Substitutions in a minibinder against the UPF0102 protein BegalDRAFT_0566

The target was the UPF0102 protein BegalDRAFT_0566, from Gammaproteobacteria.

Target sequence: MNLIPRLSKGRWAEELAQQYLIQRGLTPLTQNYRCKWGEIDLILRDGNILVFVEVRYRQHQQYGGGISSITAQKQQRIASTAQHYLQQQRFVQLPTCRFDAVILSHSATNTAPDILWLKDAFRLT

Starting minibinder: PPTGEERVRHDRIIQTLLEVLAKVDSGTLTPAERVRFTGLLEEFVRNEPALARLSRGLREFIDASQ

Co-folded model of the target and the binder:
């Protein structure tokens, strides 16, 4: 039996985000999906919707929790990776897909939530 | 689906985990906080299986921050 591995802070943040989403009814499918075009932090199912999630942990209070930090280039890599995932899973019928973000932070002032789940954080146009 | 009480309890544990991580990262844990958070994390490991791995990982972060 493998011992409990030491978690890096990045892996810890991704695991925390996954547990947060599970508590809200999502079903986990895959963590850290990678292909030659990029990677996706979490993949879950929200009912019939397939959800691709970007996890951000903010050690510095640089943002008030906005989504503007996910660049168009990053969004394109996520989209390409998601298409690769869909191809590999061989769905009978392609599911509705959604791209979410989970931003984890801690504010000493408590003026913003420690976890911000942004549903439909970006769309591919 | 989890009840409202279960979600509130789960969210409160998550908030504690984030507070601990932030204080480890900033190097601001006091000796009293080290004792208190270690006790809370041990309690979470015993009593909240879904968050036990995360709680144990933070315990390791506290130990490494000495």
């Amino acid at each position: 039996m493998n011992l409990i591995p030491r978690l890096s802070k990045g892996r810890w943040a991704e695991e925390l985000a996954q547990q947060y989403l599970i508590q809200r009814g999502l079903t986990p499918l895959t963590q850290n999906y990678r292909c030659k075009w990029g990677e996706i932090d979490l993949i879950l199912r929200d009912g019939n919707i397939l959800v691709f999630v970007e996890v951000r942990y903010r050690q510095h209070q640089q943002y008030g929790g906005g989504i503007s930090s996910i660049t168009a280039q990053k969004q394109q890599r996520i989209a390409s990776t998601a298409q690769h995932y869909l191809q590999q899973q061989r769905f009978v019928q392609l599911p509705t897909c959604r791209f979410d973000a989970v931003i984890l932070s801690h504010s000493a002032t408590n003026t913003a939530p420690d976890i911000l789940w942004l549903k439909d954080a970006f769309r591919l146009t | 689906p989890p009840t409202g009480e279960e979600r509130v309890r789960h969210d409160r544990i998550i908030q504690t985990l984030l507070e601990v991580l932030a204080k480890v990262d900033s190097g601001t844990l006091t000796p009293a906080e080290r004792v208190r958070f270690t006790g809370l994390l041990e309690e979470f490991v015993r009593n909240e299986p879904a968050l036990a791995r995360l709680s144990r990982g933070l315990r390791e972060f506290i130990d490494a921050s000495q």

All structures here were modelled, and every effect on binding was predicted from those models rather than measured.

The first step, L54->M, was predicted to weaken affinity for the target. In the binder's third helix, L54 lay against target W12, E15 and L16 and made a backbone hydrogen bond to W12. Methionine reached the same residues, but the hydrogen bond disappeared and binder L17 and L21 lost contacts. The branched leucine probably seated the helices better than the more flexible chain did, and it was kept.

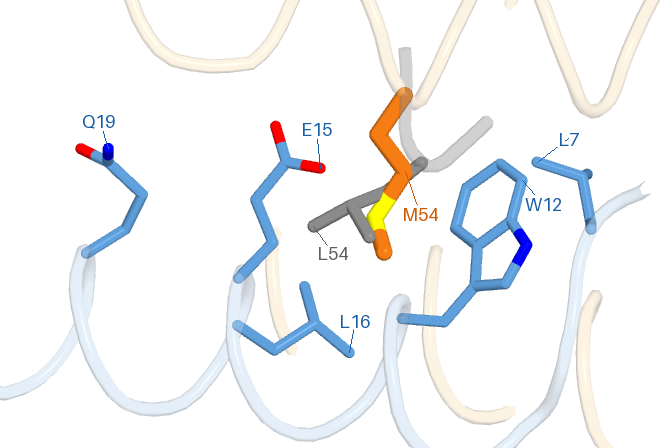
L54->M near target W12, E15 and L16, with the old side chain gray, the new one orange and target residues blue. Throughout, dashed lines are the polar contacts of just the one model drawn; the text goes by what most predictions agree on, which may be fewer bonds.

As for L58->H, the binder ended up binding far worse in the prediction. L58, a turn further along the third helix, had rested on target W12, and with histidine the complex could not be modelled reliably. A polar ring was probably a poor replacement for a hydrocarbon chain against the tryptophan. The substitution was dropped.

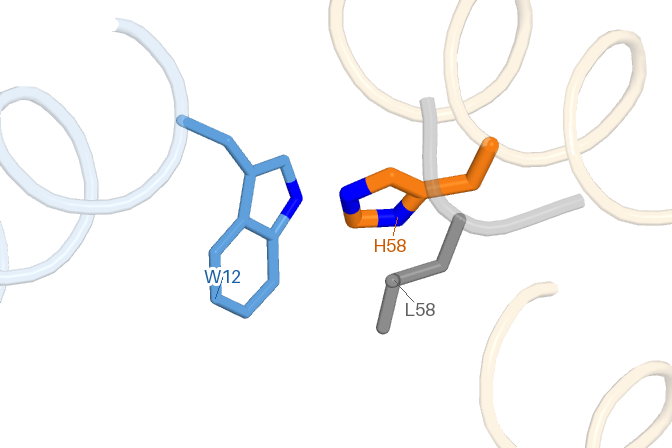
L58->H beside target W12, with the variant laid onto the earlier pose.

When E6->R, Q15->E, R53->Q and E60->S were made together, predicted affinity fell far below that of the best design so far. Binder R53, in the third helix, had leaned on target L7, whereas glutamine found no lasting partner. The other substituted residues had only grazed the target, but binder I14, L17 and L21 also lost contacts. No single substitution could be blamed, and none was kept.

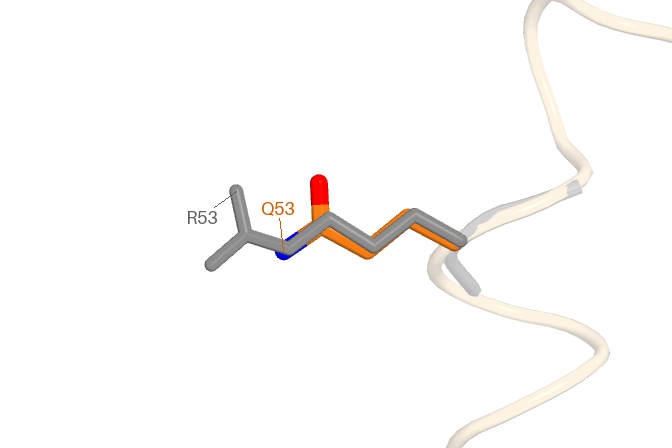
R53->Q, with the old binder laid onto the new pose and no target residue near enough to draw.

With L58->K, the modelled hold of the binder on the target loosened greatly. Lysine put a charge where leucine had met target W12, and no dependable binding arrangement emerged. Together with the histidine result, this suggested that the position needed a nonpolar side chain, whether to cover W12 or to support the binder's own fold. Leucine stayed.

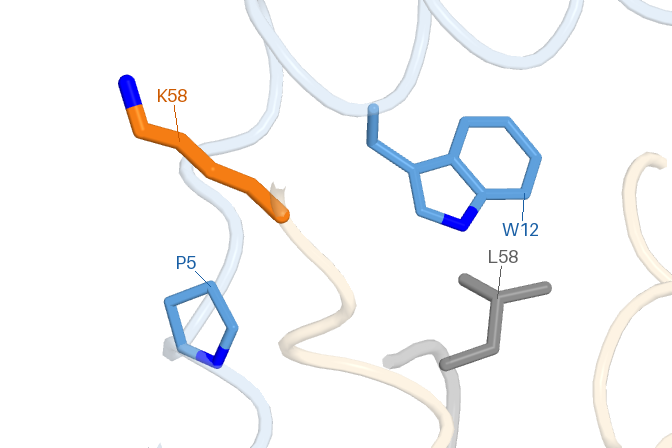
L58->K near target P5 and W12, with the variant laid onto the earlier pose.

For the D25->T variant, the computed strength of binding shrank. D25, toward the end of the binder's first helix, formed a salt bridge with target K9 and a hydrogen bond with target Y57. Threonine still touched K9 but made neither polar interaction. Being uncharged and branched close to the backbone, it probably could not stand in for the carboxylate, so aspartate remained.

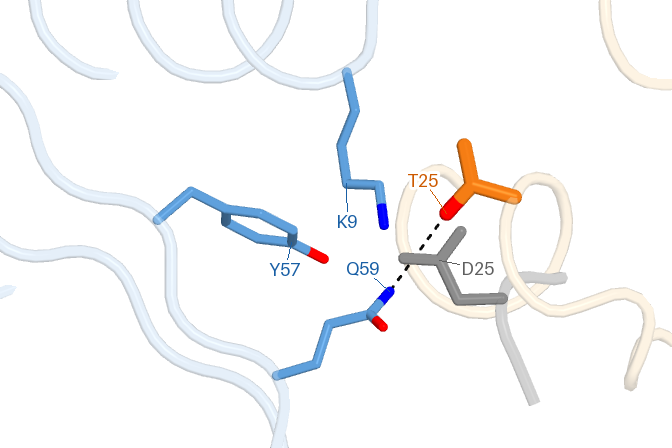
D25->T among target K9, Y57 and Q59.

The variant carrying D11->N, L21->I, R56->Q and E60->Y had a predicted grip far looser than before. In the first helix, binder D11 had formed a salt bridge with target R24, and L21 had nestled against target K9, W12 and Y57. R56 and E60 had made little or no contact. Removing the charge opposite R24 was a plausible cause, but the model was too uncertain to show what had happened. The set was discarded.

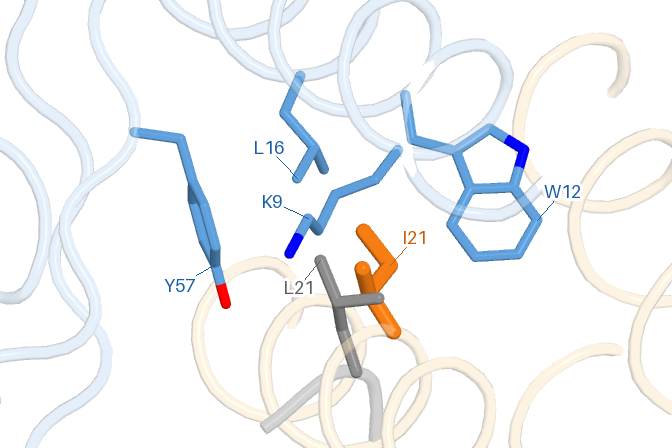
L21->I near target K9, W12, L16 and Y57.

The next step, L54->K, weakened predicted affinity. The binder shifted on the target, and the lysine left W12, E15 and L16 to lie against target P28, with a backbone hydrogen bond to target Q18. The salt bridge from binder D11 to target R24 was lost in the move. A charged group apparently did not suit the largely hydrophobic site that leucine had filled, and the substitution was not adopted.

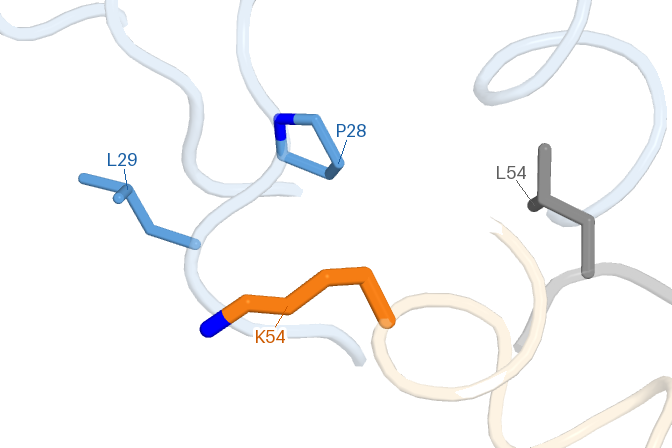
L54->K near target P28 and L29, with the old binder laid onto the new pose.

With L21->I alone, the binder was expected to bind about as well as before. Isoleucine kept the contact with target W12 but not those with K9 and Y57, and binder D25 lost its salt bridge to K9. New contacts, including binder L18 with target W12, may have compensated. Isoleucine by itself therefore did not account for the earlier loss in combination, although it offered no reason to replace leucine.

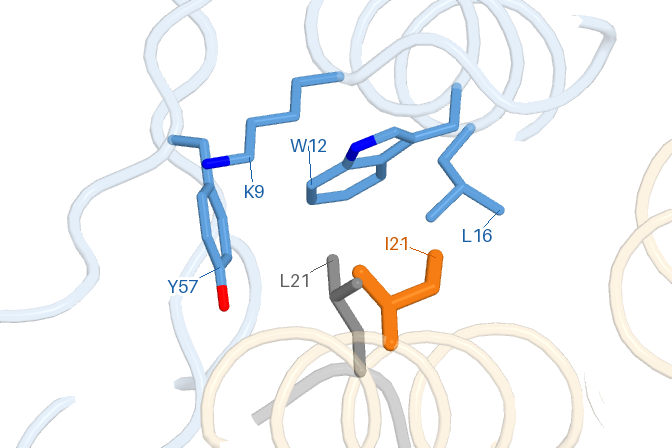
L21->I on its own, near target K9, W12, L16 and Y57.

After L18->M, E19->R, R56->N and F61->Y, predicted affinity stayed near that of the best design so far. In the first helix, M18 kept target L16 and exchanged D114 for L104, S105 and P113, while R19 gave up target H106 and only brushed P113. In the third helix, Y61 retained target L7 but lost K9 and W12, and position 56 stayed clear of the target. Gains and losses may have cancelled, and the set was not carried forward.

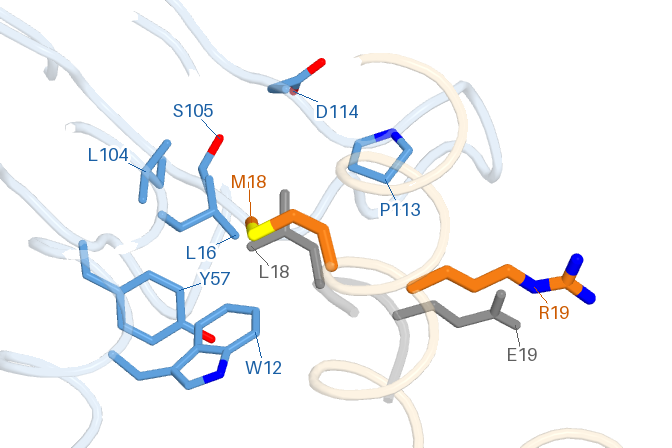
L18->M and E19->R near target L16, L104, S105, P113 and D114.

With L51->S, the binder's predicted hold loosened sharply. L51 sat in the loop before the third helix and lay against target Q19, and the serine variant gave no credible complex. The small polar side chain probably removed bulk needed to cover Q19 or to steady the loop. It was not retained.

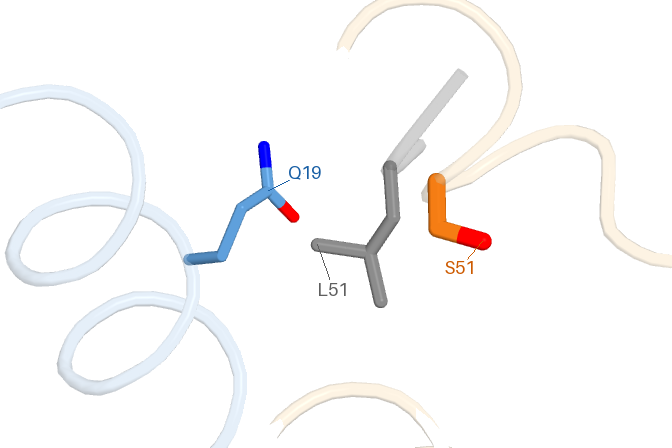
L51->S beside target Q19.

For the variant combining A22->V, L51->F, E60->D and F61->M, the computed strength of binding grew. Binder F51 extended the loop's contact from target Q19 to Q23 as well, and V22, like alanine, touched target H106. M61 kept target W12 but released L7 and K9, while D60 lost a glancing contact with target R6. The broad ring at 51 was a plausible contributor, though no substitution could be credited separately. All four entered the new best design so far.

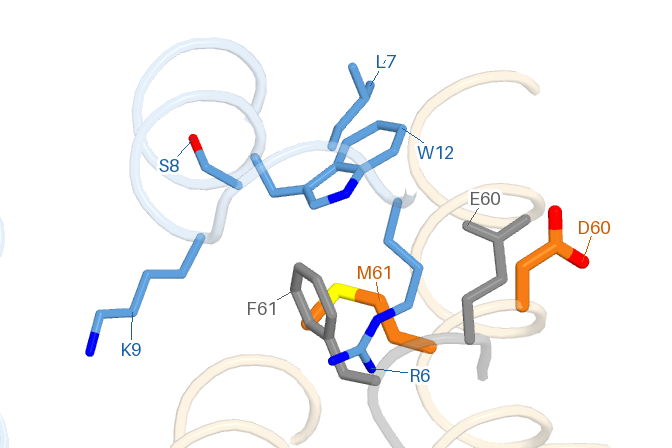
F61->M and E60->D near target R6, L7, K9 and W12.

The H10->A variant's modelled grip on the target was tighter than before. H10, in the first helix, had been hydrogen bonded to target Q23, and alanine kept only a simple contact there. Elsewhere, binder L17 regained target W12, E19 met target P113 and D25 met target Q59. The smaller, helix-favoring residue may have let the whole helix settle more closely, outweighing the lost hydrogen bond. A10 was carried forward.

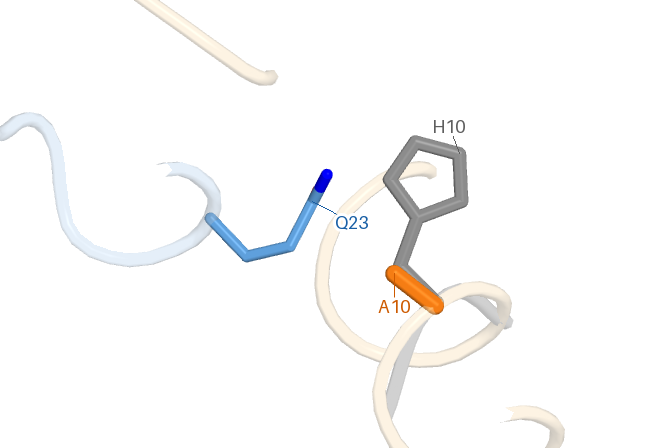
H10->A beside target Q23.

The substitution D25->M was predicted to weaken affinity. Aspartate by now had hydrogen bonds to target Y57 and Q59 alongside its salt bridge to K9. Methionine lay against K9 and Y57 without any of these bonds, and binder I14 and L17 lost hydrophobic contacts. As with threonine, merely touching this polar patch seemed insufficient, so D25 stayed.

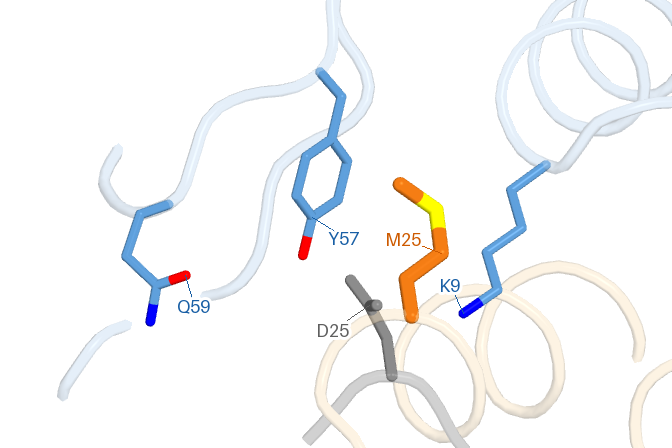
D25->M among target K9, Y57 and Q59.

As for L21->F, the binder ended up binding better in the prediction. Leucine had been touching target W12 and Y57, and phenylalanine kept both while also reaching K9. Binder L54 gained target Q19 as well. A flat ring probably filled the space among the aromatic residues and the lysine's hydrocarbon stem more fully than leucine or isoleucine had. F21 joined the best design so far.

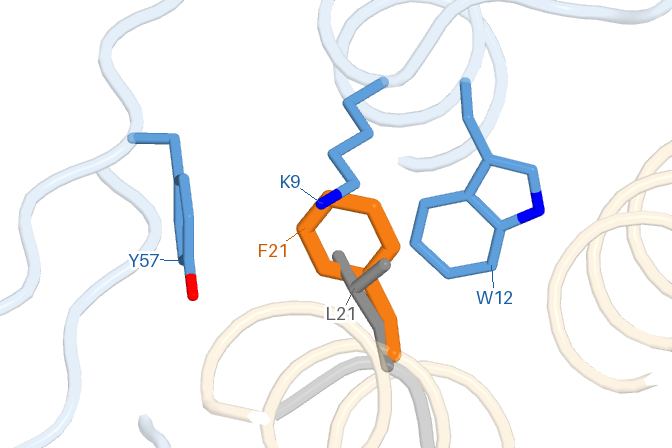
L21->F among target K9, W12 and Y57.

When Q15->H, L17->P, F21->Y and A50->S were combined, predicted affinity dropped far below that of the best design so far, and no reliable complex was obtained. Binder Q15 had been hydrogen bonded to the backbone of target P113, L17 had covered target W12 and L16, and F21 had sat among target K9, W12 and Y57. A50 had only skimmed target Q19. Proline within the first helix was the likeliest culprit, since it interrupts helical hydrogen bonding, but it was not tested alone. None was kept.

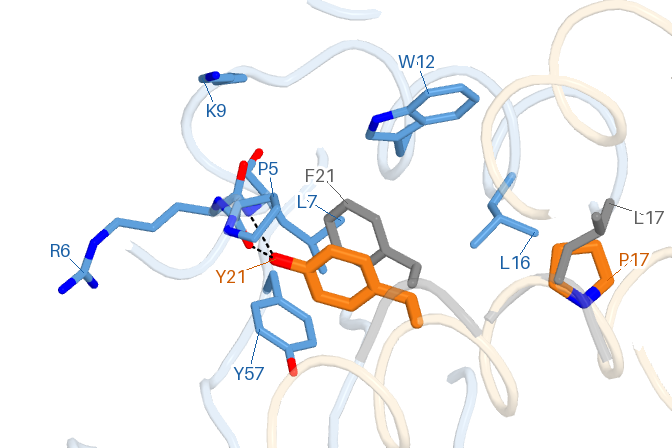
F21->Y and L17->P near target K9, W12, L16 and Y57.

With I14->R, the computed hold on the target loosened. I14, midway along the first helix, rested on target L16 and Y20. Arginine kept these contacts and added target I115, but brought its positive charge close to target R24. Repulsion, and the cost of placing a charge on a hydrophobic patch, probably outweighed the added contact. Isoleucine was retained.

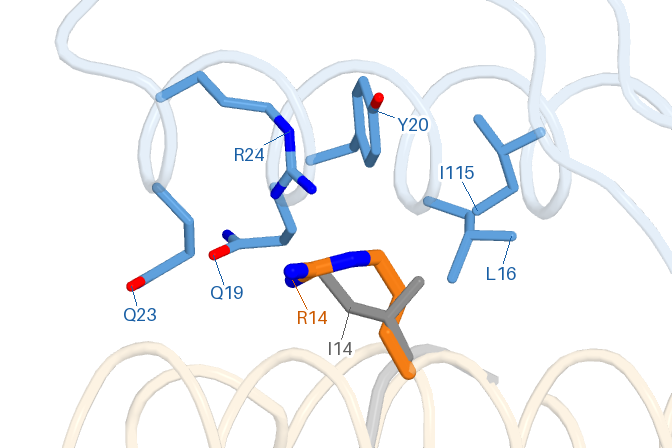
I14->R near target L16, Y20, R24 and I115.

For the M61->F variant, which restored the starting residue, the predicted strength of binding persisted. Phenylalanine touched target L7 and S8 in addition to the K9 and W12 that methionine now reached, yet the wider contact brought no clear benefit. Either hydrophobic residue seemed adequate, suggesting that the earlier gain on introducing methionine owed more to the substitutions that accompanied it. M61 remained.

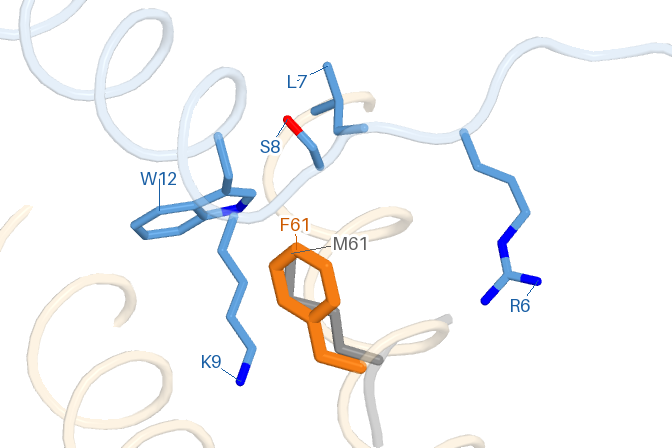
M61->F near target L7, S8, K9 and W12.

The E19->T variant's predicted grip was no tighter or looser than before. Glutamate, in the first helix, had leaned on target P113 without forming a salt bridge, and the shorter threonine only grazed it. Binder R7 meanwhile gained a contact with target R24. Position 19 appeared to contribute little, and glutamate was left in place.

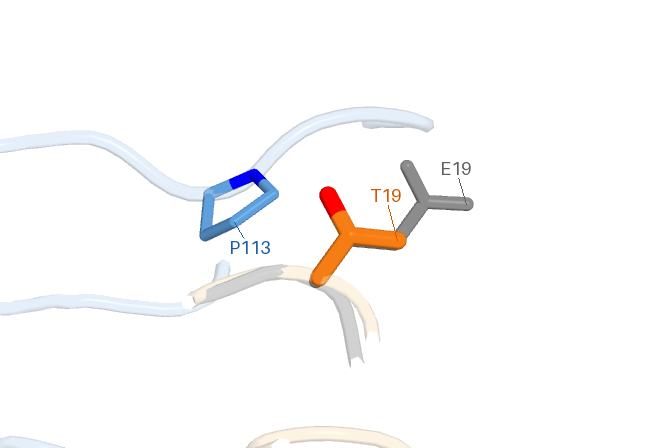
E19->T beside target P113.

Together, D11->Y, L17->Y, F21->D and L58->W were predicted to weaken affinity severely, and they left no trustworthy model of the complex. The set removed the acid opposite target R24 and altered the binder's cover over target W12, adding bulk at 17 and 58 and a charge at 21. Any of these could have been damaging, and all were discarded.

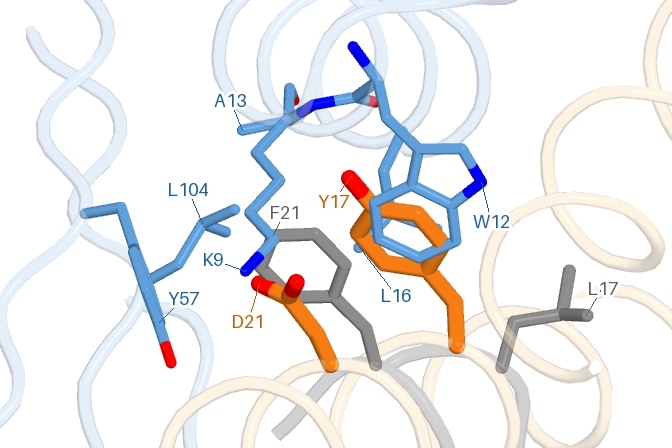
L17->Y and F21->D near target K9, W12, L16 and Y57, with the variant laid onto the earlier pose.

The best design overall thus carried H10->A, L21->F, A22->V, L51->F, E60->D and F61->M. Its interface was modelled with confidence, and it was predicted to bind far better than the starting design.

Final minibinder: PPTGEERVRADRIIQTLLEVFVKVDSGTLTPAERVRFTGLLEEFVRNEPAFARLSRGLRDMIDASQ

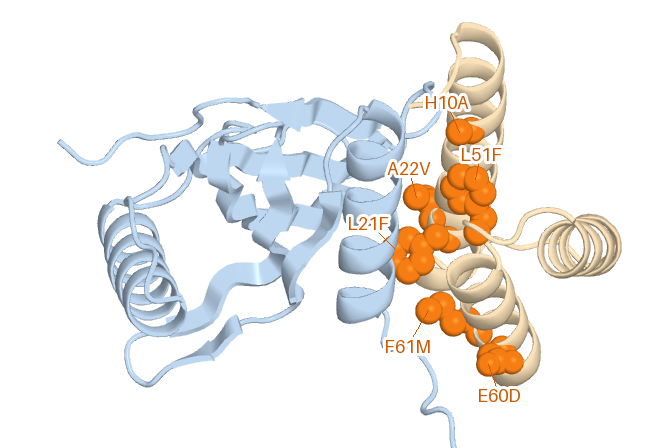
The final complex, with the target pale blue, the binder pale orange and side chains that differ from the start as orange spheres.

The predictions favored a hydrophobic surface built around target W12 and L16, supplied by binder I14, L17, L18, F21, L54, L58 and M61. Leucine was preferred at 54 and 58, and phenylalanine at 21, while 61 accepted methionine or phenylalanine. Position 51 appeared to need a sizeable nonpolar side chain against target Q19, and at 10, opposite target Q23, alanine did better than histidine. Position 19 was tolerant.

Acidic residues flanked this surface. Aspartate at 25, facing target K9 and Y57, was favored over both uncharged alternatives tried. Aspartate at 11 paired with target R24, although it was only ever replaced alongside other substitutions. The predictions argued against positive charge at 14, 54 or 58, histidine at 58, serine at 51 and, less directly, proline within the first helix.